Biochemist: The target is from the PolC-type DNA polymerase III of Candidatus Accumulibacter: MVGHPGREIAQSLARPRTGPGPVIPARLACIALETTGANPLRDRITRIDVLEAEGDRVSTWSTLVNPQRPIPEFIQKLNGIRNETVVDAPPFAQVAAELADRLHGRLLIARHARLNYGFVKSEFQRLGKSFRADVLCTVRLSRKLFPVHQKHKLDSLMIRHDLHDPS

The starting binder has 69 residues: MSRRRRRDRRQARRMRIEAMADLIVLADFLKAELKNGGLSPEARREVREALRFIERIIRAMKKQAKRAQ

The two are predicted to dock like this:
Amino acid sequence: MVGHPGREIAQSLARPRTGPGPVIPARLACIALETTGANPLRDRITRIDVLEAEGDRVSTWSTLVNPQRPIPEFIQKLNGIRNETVVDAPPFAQVAAELADRLHGRLLIARHARLNYGFVKSEFQRLGKSFRADVLCTVRLSRKLFPVHQKHKLDSLMIRHDLHDPS
Amino acid sequence: MSRRRRRDRRQARRMRIEAMADLIVLADFLKAELKNGGLSPEARREVREALRFIERIIRAMKKQAKRAQ
């Protein structure tokens, strides 16, 4: 059996748990990370951003994280999080319980969900703890909506909703 | 405004833009699922309810961003 994000969402949408079943739970979390590099097994988290949605309420939670290792210079320049920015930040161990509580029972939404999930899972594993969550990768969804040769449609959608990075 | 405060404001805005983009993609996916057929009447109802929820969240985020200006 082979699953992929679009099909898994459709199956979740149609599959009941104890009745018709929830399609998208009423509790979501959008998660974004900054890290010291691209390898969840070797690199460490330096910032966590969570947007929590439930009902019509939206709230955010953010924290810097001390990765307990030097950040490569090109990474510091890329995202603006420098060694001195995180030297006094809590290490992951100190934020782990709050993060777990905030993500509990929520569908995790992220652009690079497997990578972000991998980083979070690796950090919990370093503490001797397991972490599991349902994740939805919007990059994979957008590829199903806009095949590779139609990426301009995604750009048009972002413009229509007035989305841009002001930096 | 200090450099640290400007950086924090930029990071918060960027995170909200990225989250809203993710929710918009999800909304469009749900719309496409409704058009493709093959869903039972119950599943179609659930997808419509999810779509309404996602659209409410997007609107709420836009209101919050406007107030933060």
């Amino acid at each position: 059996m082979v699953g992929h994000p679009g099909r898994e969402i459709a199956q979740s949408l149609a599959r009941p748990r104890t009745g018709p079943g929830p399609v998208i739970p009423a509790r979501l979390a959008c998660i974004a990370l900054e890290t010291t590099g691209a390898n969840p097994l070797r690199d460490r988290i330096t910032r966590i951003d969570v947007l929590e949605a439930e009902g019509d309420r939206v709230s955010t939670w953010s924290t810097l994280v001390n990765p307990q290792r030097p950040i490569p210079e090109f990474i510091q320049k890329l995202n603006g999080i420098r060694n001195e920015t995180v030297v006094d930040a809590p290490p992951f161990a100190q934020v782990a319980a709050e993060l777990a509580d905030r993500l509990h029972g929520r569908l995790l939404i992220a652009r690079h969900a497997r990578l972000n999930y991998g980083f979070v899972k690796s950090e919990f594993q370093r503490l001797g703890k397991s972490f599991r969550a349902d994740v939805l990768c919007t990059v994979r969804l957008s590829r199903k909506l806009f095949p590779v040769h139609q990426k301009h449609k995604l750009d048009s959608l972002m413009i229509r909703h007035d989305l841009h990075d002001p930096s | 405004m200090s450099r640290r405060r400007r950086r924090d404001r930029r990071q918060a805005r960027r995170m909200r833009i990225e989250a809203m983009a993710d929710l918009i993609v999800l909304a469009d996916f749900l719309k496409a699922e409704l058009k493709n057929g093959g869903l039972s009447p119950e599943a179609r109802r659930e997808v419509r309810e999810a779509l309404r929820f996602i659209e409410r969240i997007i609107r709420a985020m836009k209101k919050q961003a406007k107030r933060a200006q």

Where does it sit?

Structural biologist: Its two helices lie over target strands carrying Cys30, Asp49, Leu51 and Val58. The first also reaches target helices around Leu141 and Leu157, and the second meets the loop around target Ile24. Every structure and binding outcome here is computed, not measured.

Biochemist: The first mutant combines M15V, D22N and A50Q. Met15 rests on target Asp49, Leu51 and Thr60, Asp22 pairs with target Arg111 and hydrogen-bonds to Thr138, and Ala50 touches target Ile24. True or false: predicted binding weakens.

Structural biologist: False, it is predicted to strengthen. Val15 and Gln50 keep those partners. Asn22 loses the salt bridge, keeps the hydrogen bond and adds target Ala110. No single substitution can take the credit, but all three enter the parent sequence.

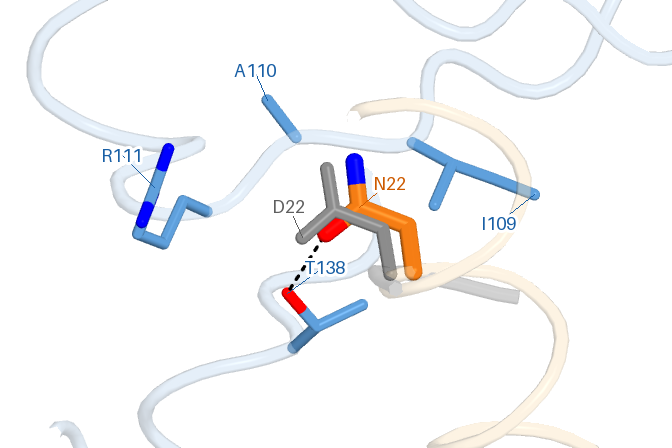
D22N beside target Ala110, Arg111 and Thr138, with the old side chain gray, the new one orange and target residues blue. Only one of the repeated predictions is pictured each time, with dashes for its possible hydrogen bonds; some don't hold up in repeat predictions, and the text doesn't count them.

Biochemist: Take F29L, E33R and L39F. Phe29 lies against target Leu141 and Leu145, Glu33 forms a salt bridge with target Arg17, and Leu39 touches that arginine. Is affinity likely to rise or fall?

Structural biologist: It is predicted to fall sharply. Leu29 adds target Leu13 and Phe39 keeps Arg17, while Arg33 bonds to the target backbone but puts like charges together. Repulsion or the missing ring at 29 could be responsible.

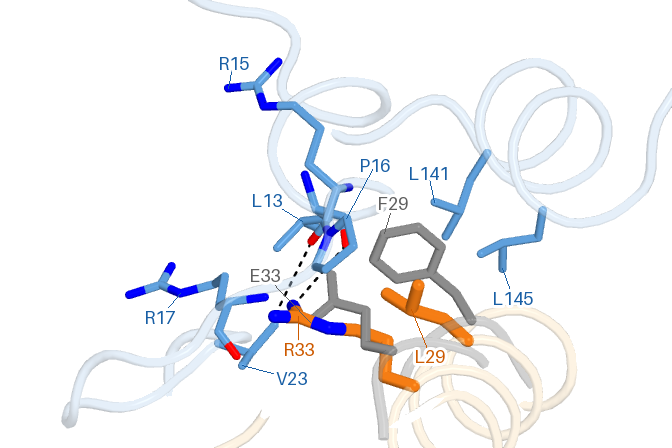
F29L and E33R near target Leu13, Arg17, Leu141 and Leu145.

Biochemist: Ala21 grazes target Met158 and Leu163, and Ala32 grazes target Leu145. Do A21V and A32I together strengthen or weaken the complex?

Structural biologist: They weaken it, in the model. Val21 remains in loose contact and Ile32 reaches target Phe146, which does not explain the loss.

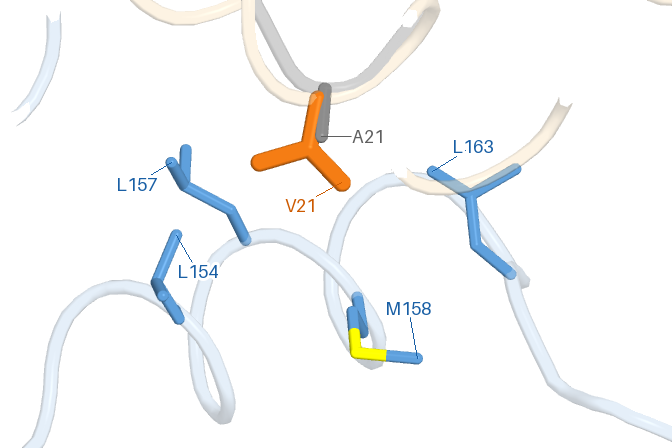
A21V among target Leu154, Leu157, Met158 and Leu163.

Biochemist: F29D replaces the ring lying on target Leu141 and Leu145. True or false: this makes a weaker binder.

Structural biologist: True, much weaker by prediction. Asp29 gains a salt bridge with target Arg15 but leaves Leu145. A carboxylate is probably a poor cover for these leucines.

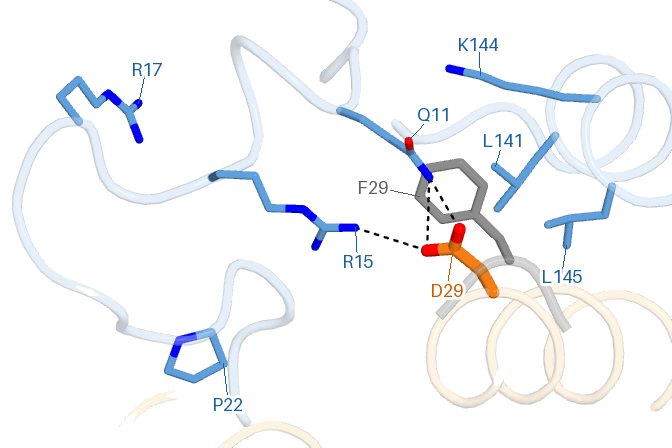
F29D with target Arg15, Leu141 and Leu145.

Biochemist: Assess N22P with I57V. Asn22 touches target Ile109 and Ala110 and hydrogen-bonds to Thr138, while Ile57 sits on target Ala53.

Structural biologist: Expect a large loss of affinity. Val57 keeps Ala53 and adds target Val58. Pro22 stays among its neighbours but loses the hydrogen bond, and proline may also distort the helix.

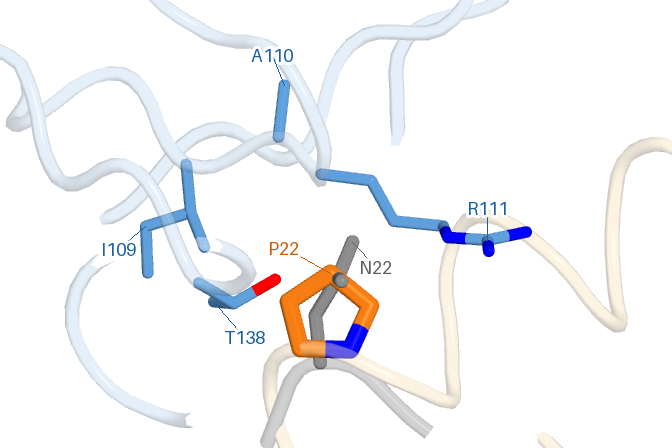
N22P beside target Ile109, Ala110, Arg111 and Thr138.

Biochemist: Glu33 pairs with target Arg17, Ile54 brushes target Ile24 and Leu28, and Ala60 brushes target Asp56. Do E33F, I54F and A60R tighten or loosen the complex?

Structural biologist: They are predicted to loosen it. Phe33 lies on target Arg17, Gly21 and Pro22, Phe54 fits closer against its neighbours, and Arg60 bonds to the Asp56 backbone. But the binder shifts, taking its Leu26 off target Ile24 and its Phe53 off target Ala26, which may outweigh those additions.

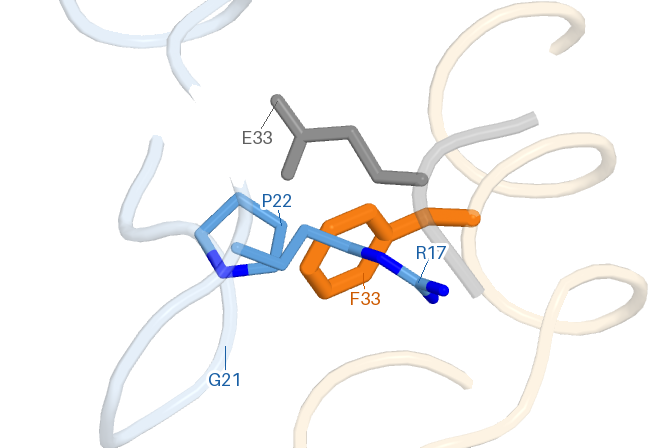
E33F with target Arg17, Gly21 and Pro22.

Biochemist: I57V alone trims the side chain on target Ala53. True or false: binding weakens.

Structural biologist: False; predicted binding barely shifts, and valine still reaches Ala53. That points to Pro22 as the problem in the earlier pair. The parent sequence keeps Ile57.

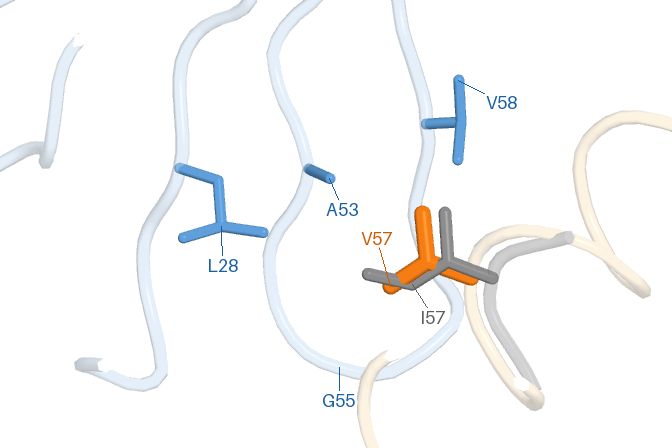
I57V near target Leu28, Ala53 and Val58.

Biochemist: Consider V15A, E18W and L23P. Val15 contacts target Asp49, Leu51 and Thr60, Glu18 skims target Arg111, and Leu23 rests on target Cys30. Is a gain or a loss likelier?

Structural biologist: A large loss is predicted, and the model cannot place the binder reliably. A proline within the helix is a plausible cause, but the other substitutions cannot be cleared.

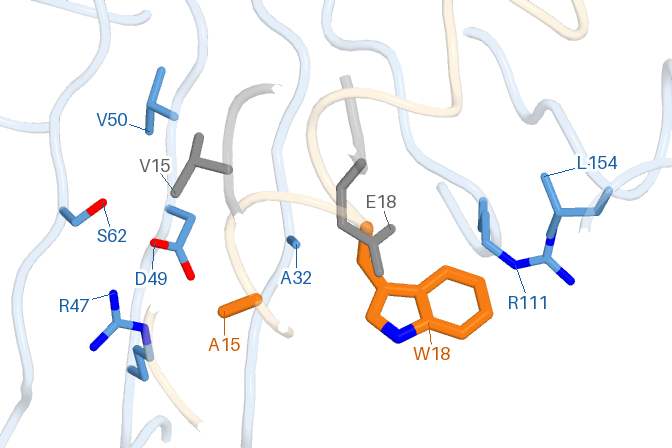
E18W and V15A with target Arg47, Asp49 and Arg111.

Biochemist: Phe29 covers target Leu141 and Leu145, and Ile54 lightly touches target Ile24 and Leu28. Does F29A with I54F strengthen or weaken the complex?

Structural biologist: The modelled complex is far weaker. Both positions keep their partners, Phe54 more closely, but alanine probably covers too little of the leucines. Phe54 may contribute to the loss too.

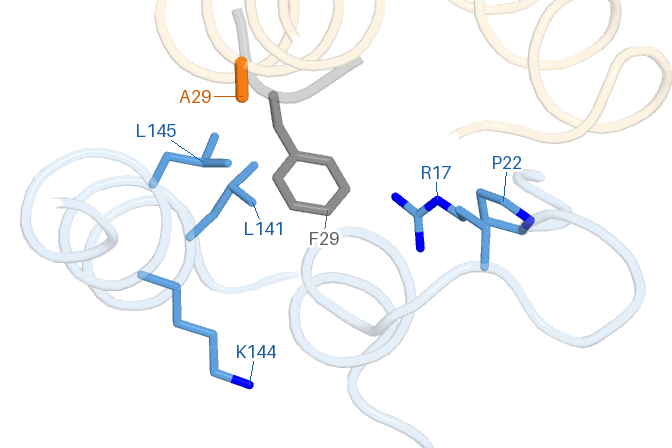
F29A beside target Leu141, Lys144 and Leu145.

Biochemist: Ala12 only just reaches target Thr60. True or false: A12V weakens binding.

Structural biologist: False; the prediction is about the same. Val12 also just skims Thr60, so it seems to fit without adding much. Ala12 stays.

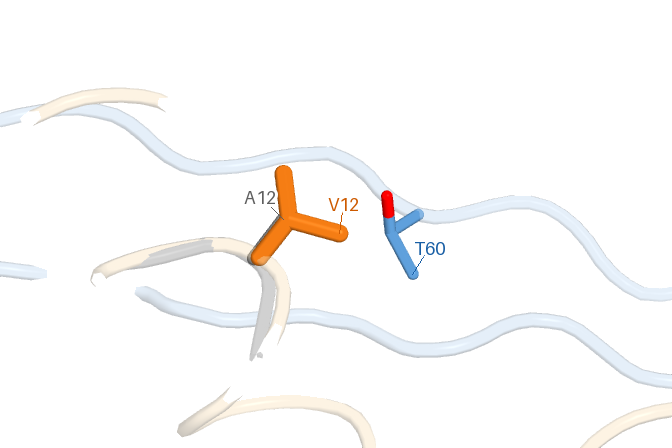
A12V next to target Thr60.

Biochemist: Assess V15R, at the valine against target Asp49, Leu51 and Thr60.

Structural biologist: Predicted affinity holds. Arg15 forms salt bridges with target Glu34 and Asp49, but leaves Leu51 and Thr60 and approaches target Arg47. Gains and losses may cancel, and Val15 stays.

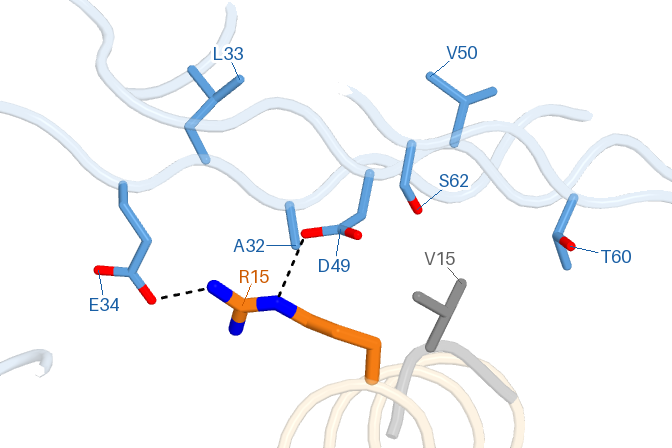
V15R with target Ala32, Glu34, Asp49 and Thr60.

Biochemist: Does F29M, exchanging the ring on target Leu141 and Leu145 for a flexible chain, strengthen or weaken the complex?

Structural biologist: It weakens it greatly in the prediction. Met29 touches both leucines and target Leu13, so the contacts alone do not explain this. I infer that the broad, rigid ring matters beyond being hydrophobic.

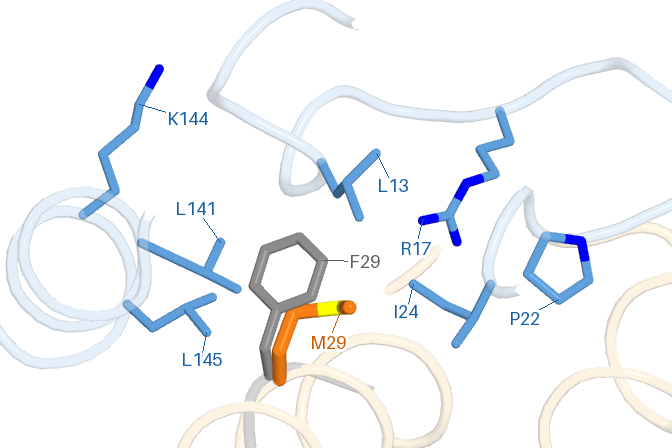
F29M among target Leu13, Leu141 and Leu145.

Biochemist: Glu18 has only a glancing contact with target Arg111. True or false: E18R makes a weaker binder.

Structural biologist: False, it is predicted to be far stronger. Arg18 lies on target Ala32 and forms salt bridges with Glu34, Asp49 and Asp165, despite nearby Arg47. Binder Arg14 also engages target Asp49 and Ser62. The acidic cluster probably favors a positive charge, and unlike position 15, this one supplies it with little packing to give up. E18R joins the parent sequence.

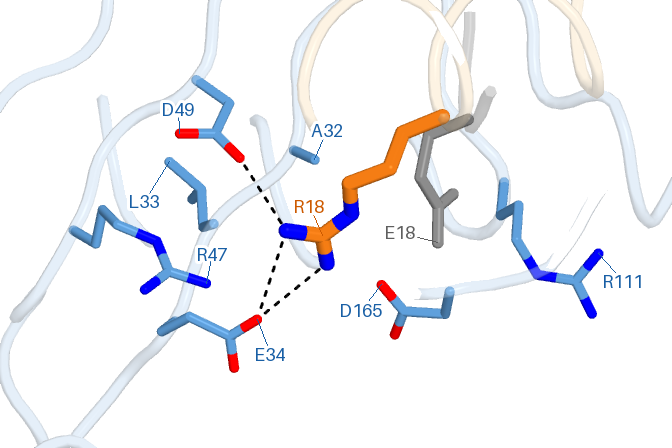
E18R with target Glu34, Arg47, Asp49 and Asp165.

Biochemist: Assess L26Q, A32Q and Q50E together. Leu26 sits among target Ile24, Leu136 and Leu141, Ala32 grazes target Leu145, and Gln50 touches target Ile24.

Structural biologist: Computed affinity drops steeply. Gln26 merely brushes target Thr138, Gln32 has no lasting partner, and Glu50 moves to target Leu136. The binder shifts, and its Asn22 loses the hydrogen bond. I suspect the polar residue at 26, though it is not isolated.

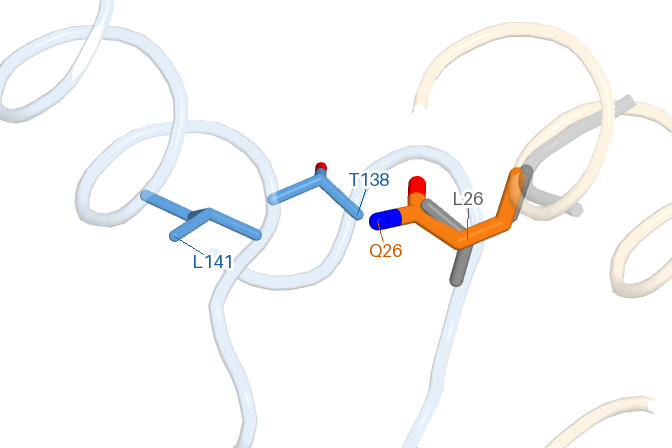
L26Q near target Thr138 and Leu141, with the old binder laid onto the new pose.

Biochemist: Gln11 skims target Ser62, and Ala21 skims target Met158. Do Q11N and A21P strengthen or weaken the complex?

Structural biologist: They strengthen the predicted complex, and both enter the parent sequence. Asn11 settles against Ser62 and Pro21 against Met158. Either closer fit could help, and proline appears tolerable here despite its usual cost in helices.

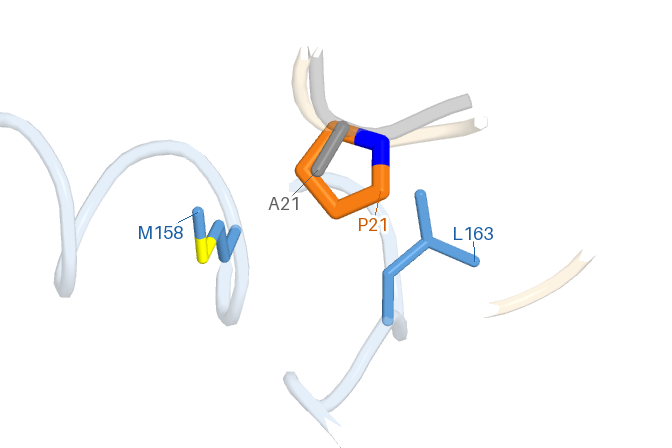
A21P beside target Met158 and Leu163.

Biochemist: Take P21M, E33M and F53Q. Pro21 touches target Met158, Glu33 pairs with target Arg17, and Phe53 lies on target Ala26, Leu28, Glu54 and Gly55. True or false: binding weakens.

Structural biologist: False; predicted binding hardly moves. Met21 grazes target Arg111, Met33 touches target Pro22, and Gln53 hydrogen-bonds to the backbone of target Pro25 and Ala26. These may offset the lost contacts. The parent sequence is unchanged.

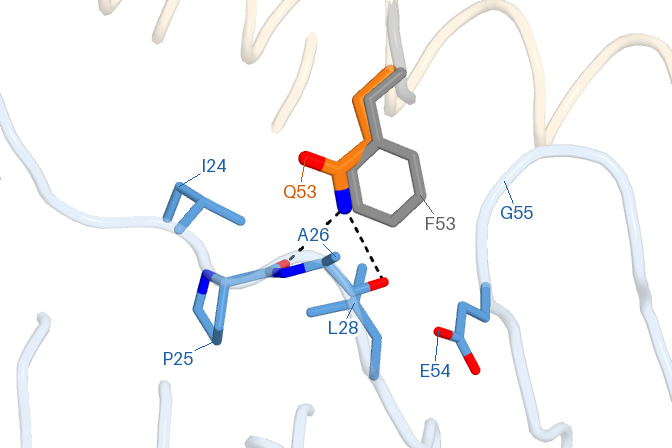
F53Q with target Pro25, Ala26, Leu28 and Glu54.

Biochemist: Assess A12L, at the alanine just reaching target Thr60.

Structural biologist: A large loss of affinity is predicted. Leu12 rests on Thr60, while binder Phe53 trades target Ala26 for Ala53. Valine was tolerated in an earlier parent sequence, so the longer leucine may nudge the binder out of place, though the contacts do not settle it.

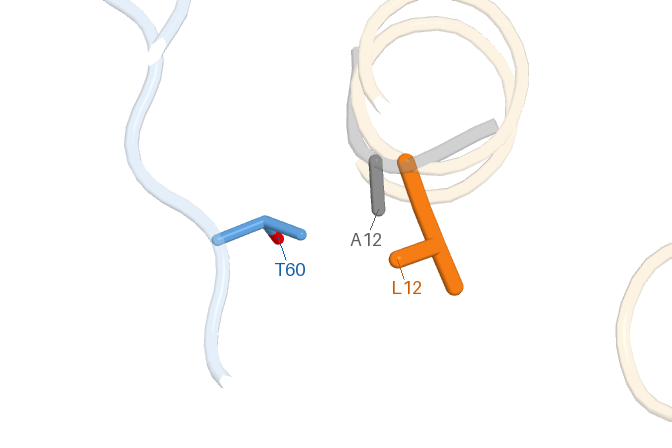
A12L next to target Thr60.

Biochemist: Which design is best overall?

Structural biologist: The one carrying Q11N, M15V, E18R, A21P, D22N and A50Q. It has a confidently modelled interface and is predicted to bind far better than the start: MSRRRRRDRRNARRVRIRAMPNLIVLADFLKAELKNGGLSPEARREVREQLRFIERIIRAMKKQAKRAQ

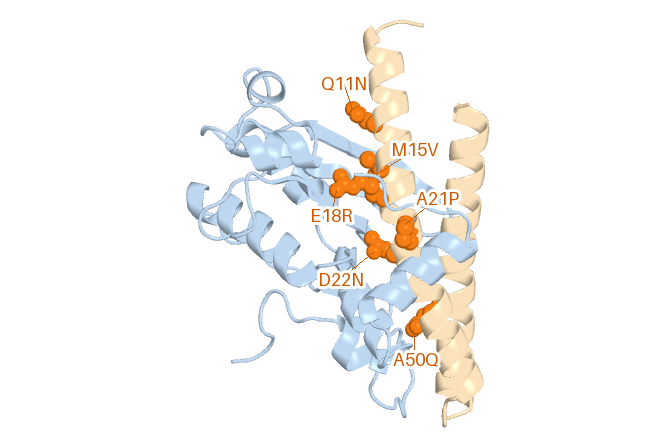
The final complex, with the target pale blue, the binder pale orange and side chains that differ from the start as orange spheres.

Biochemist: What does this target want from a binder?

Structural biologist: The predictions most clearly favor arginine at binder position 18, facing target Glu34 and Asp49, and phenylalanine at 29, over target Leu141 and Leu145. Less directly, they favor a hydrogen-bonding side chain at 22 for target Thr138 and a hydrophobic one at 26. Binder Leu23, Ile24, Val25 and Met61 supply further nonpolar packing, though none was varied alone. Position 15 accepts valine or arginine, and 57 isoleucine or valine. The predictions argue against replacing Phe29, leucine at 12, and probably proline at 22 or 23. Extra contacts alone do not ensure better predicted binding, especially when the binder shifts to make them.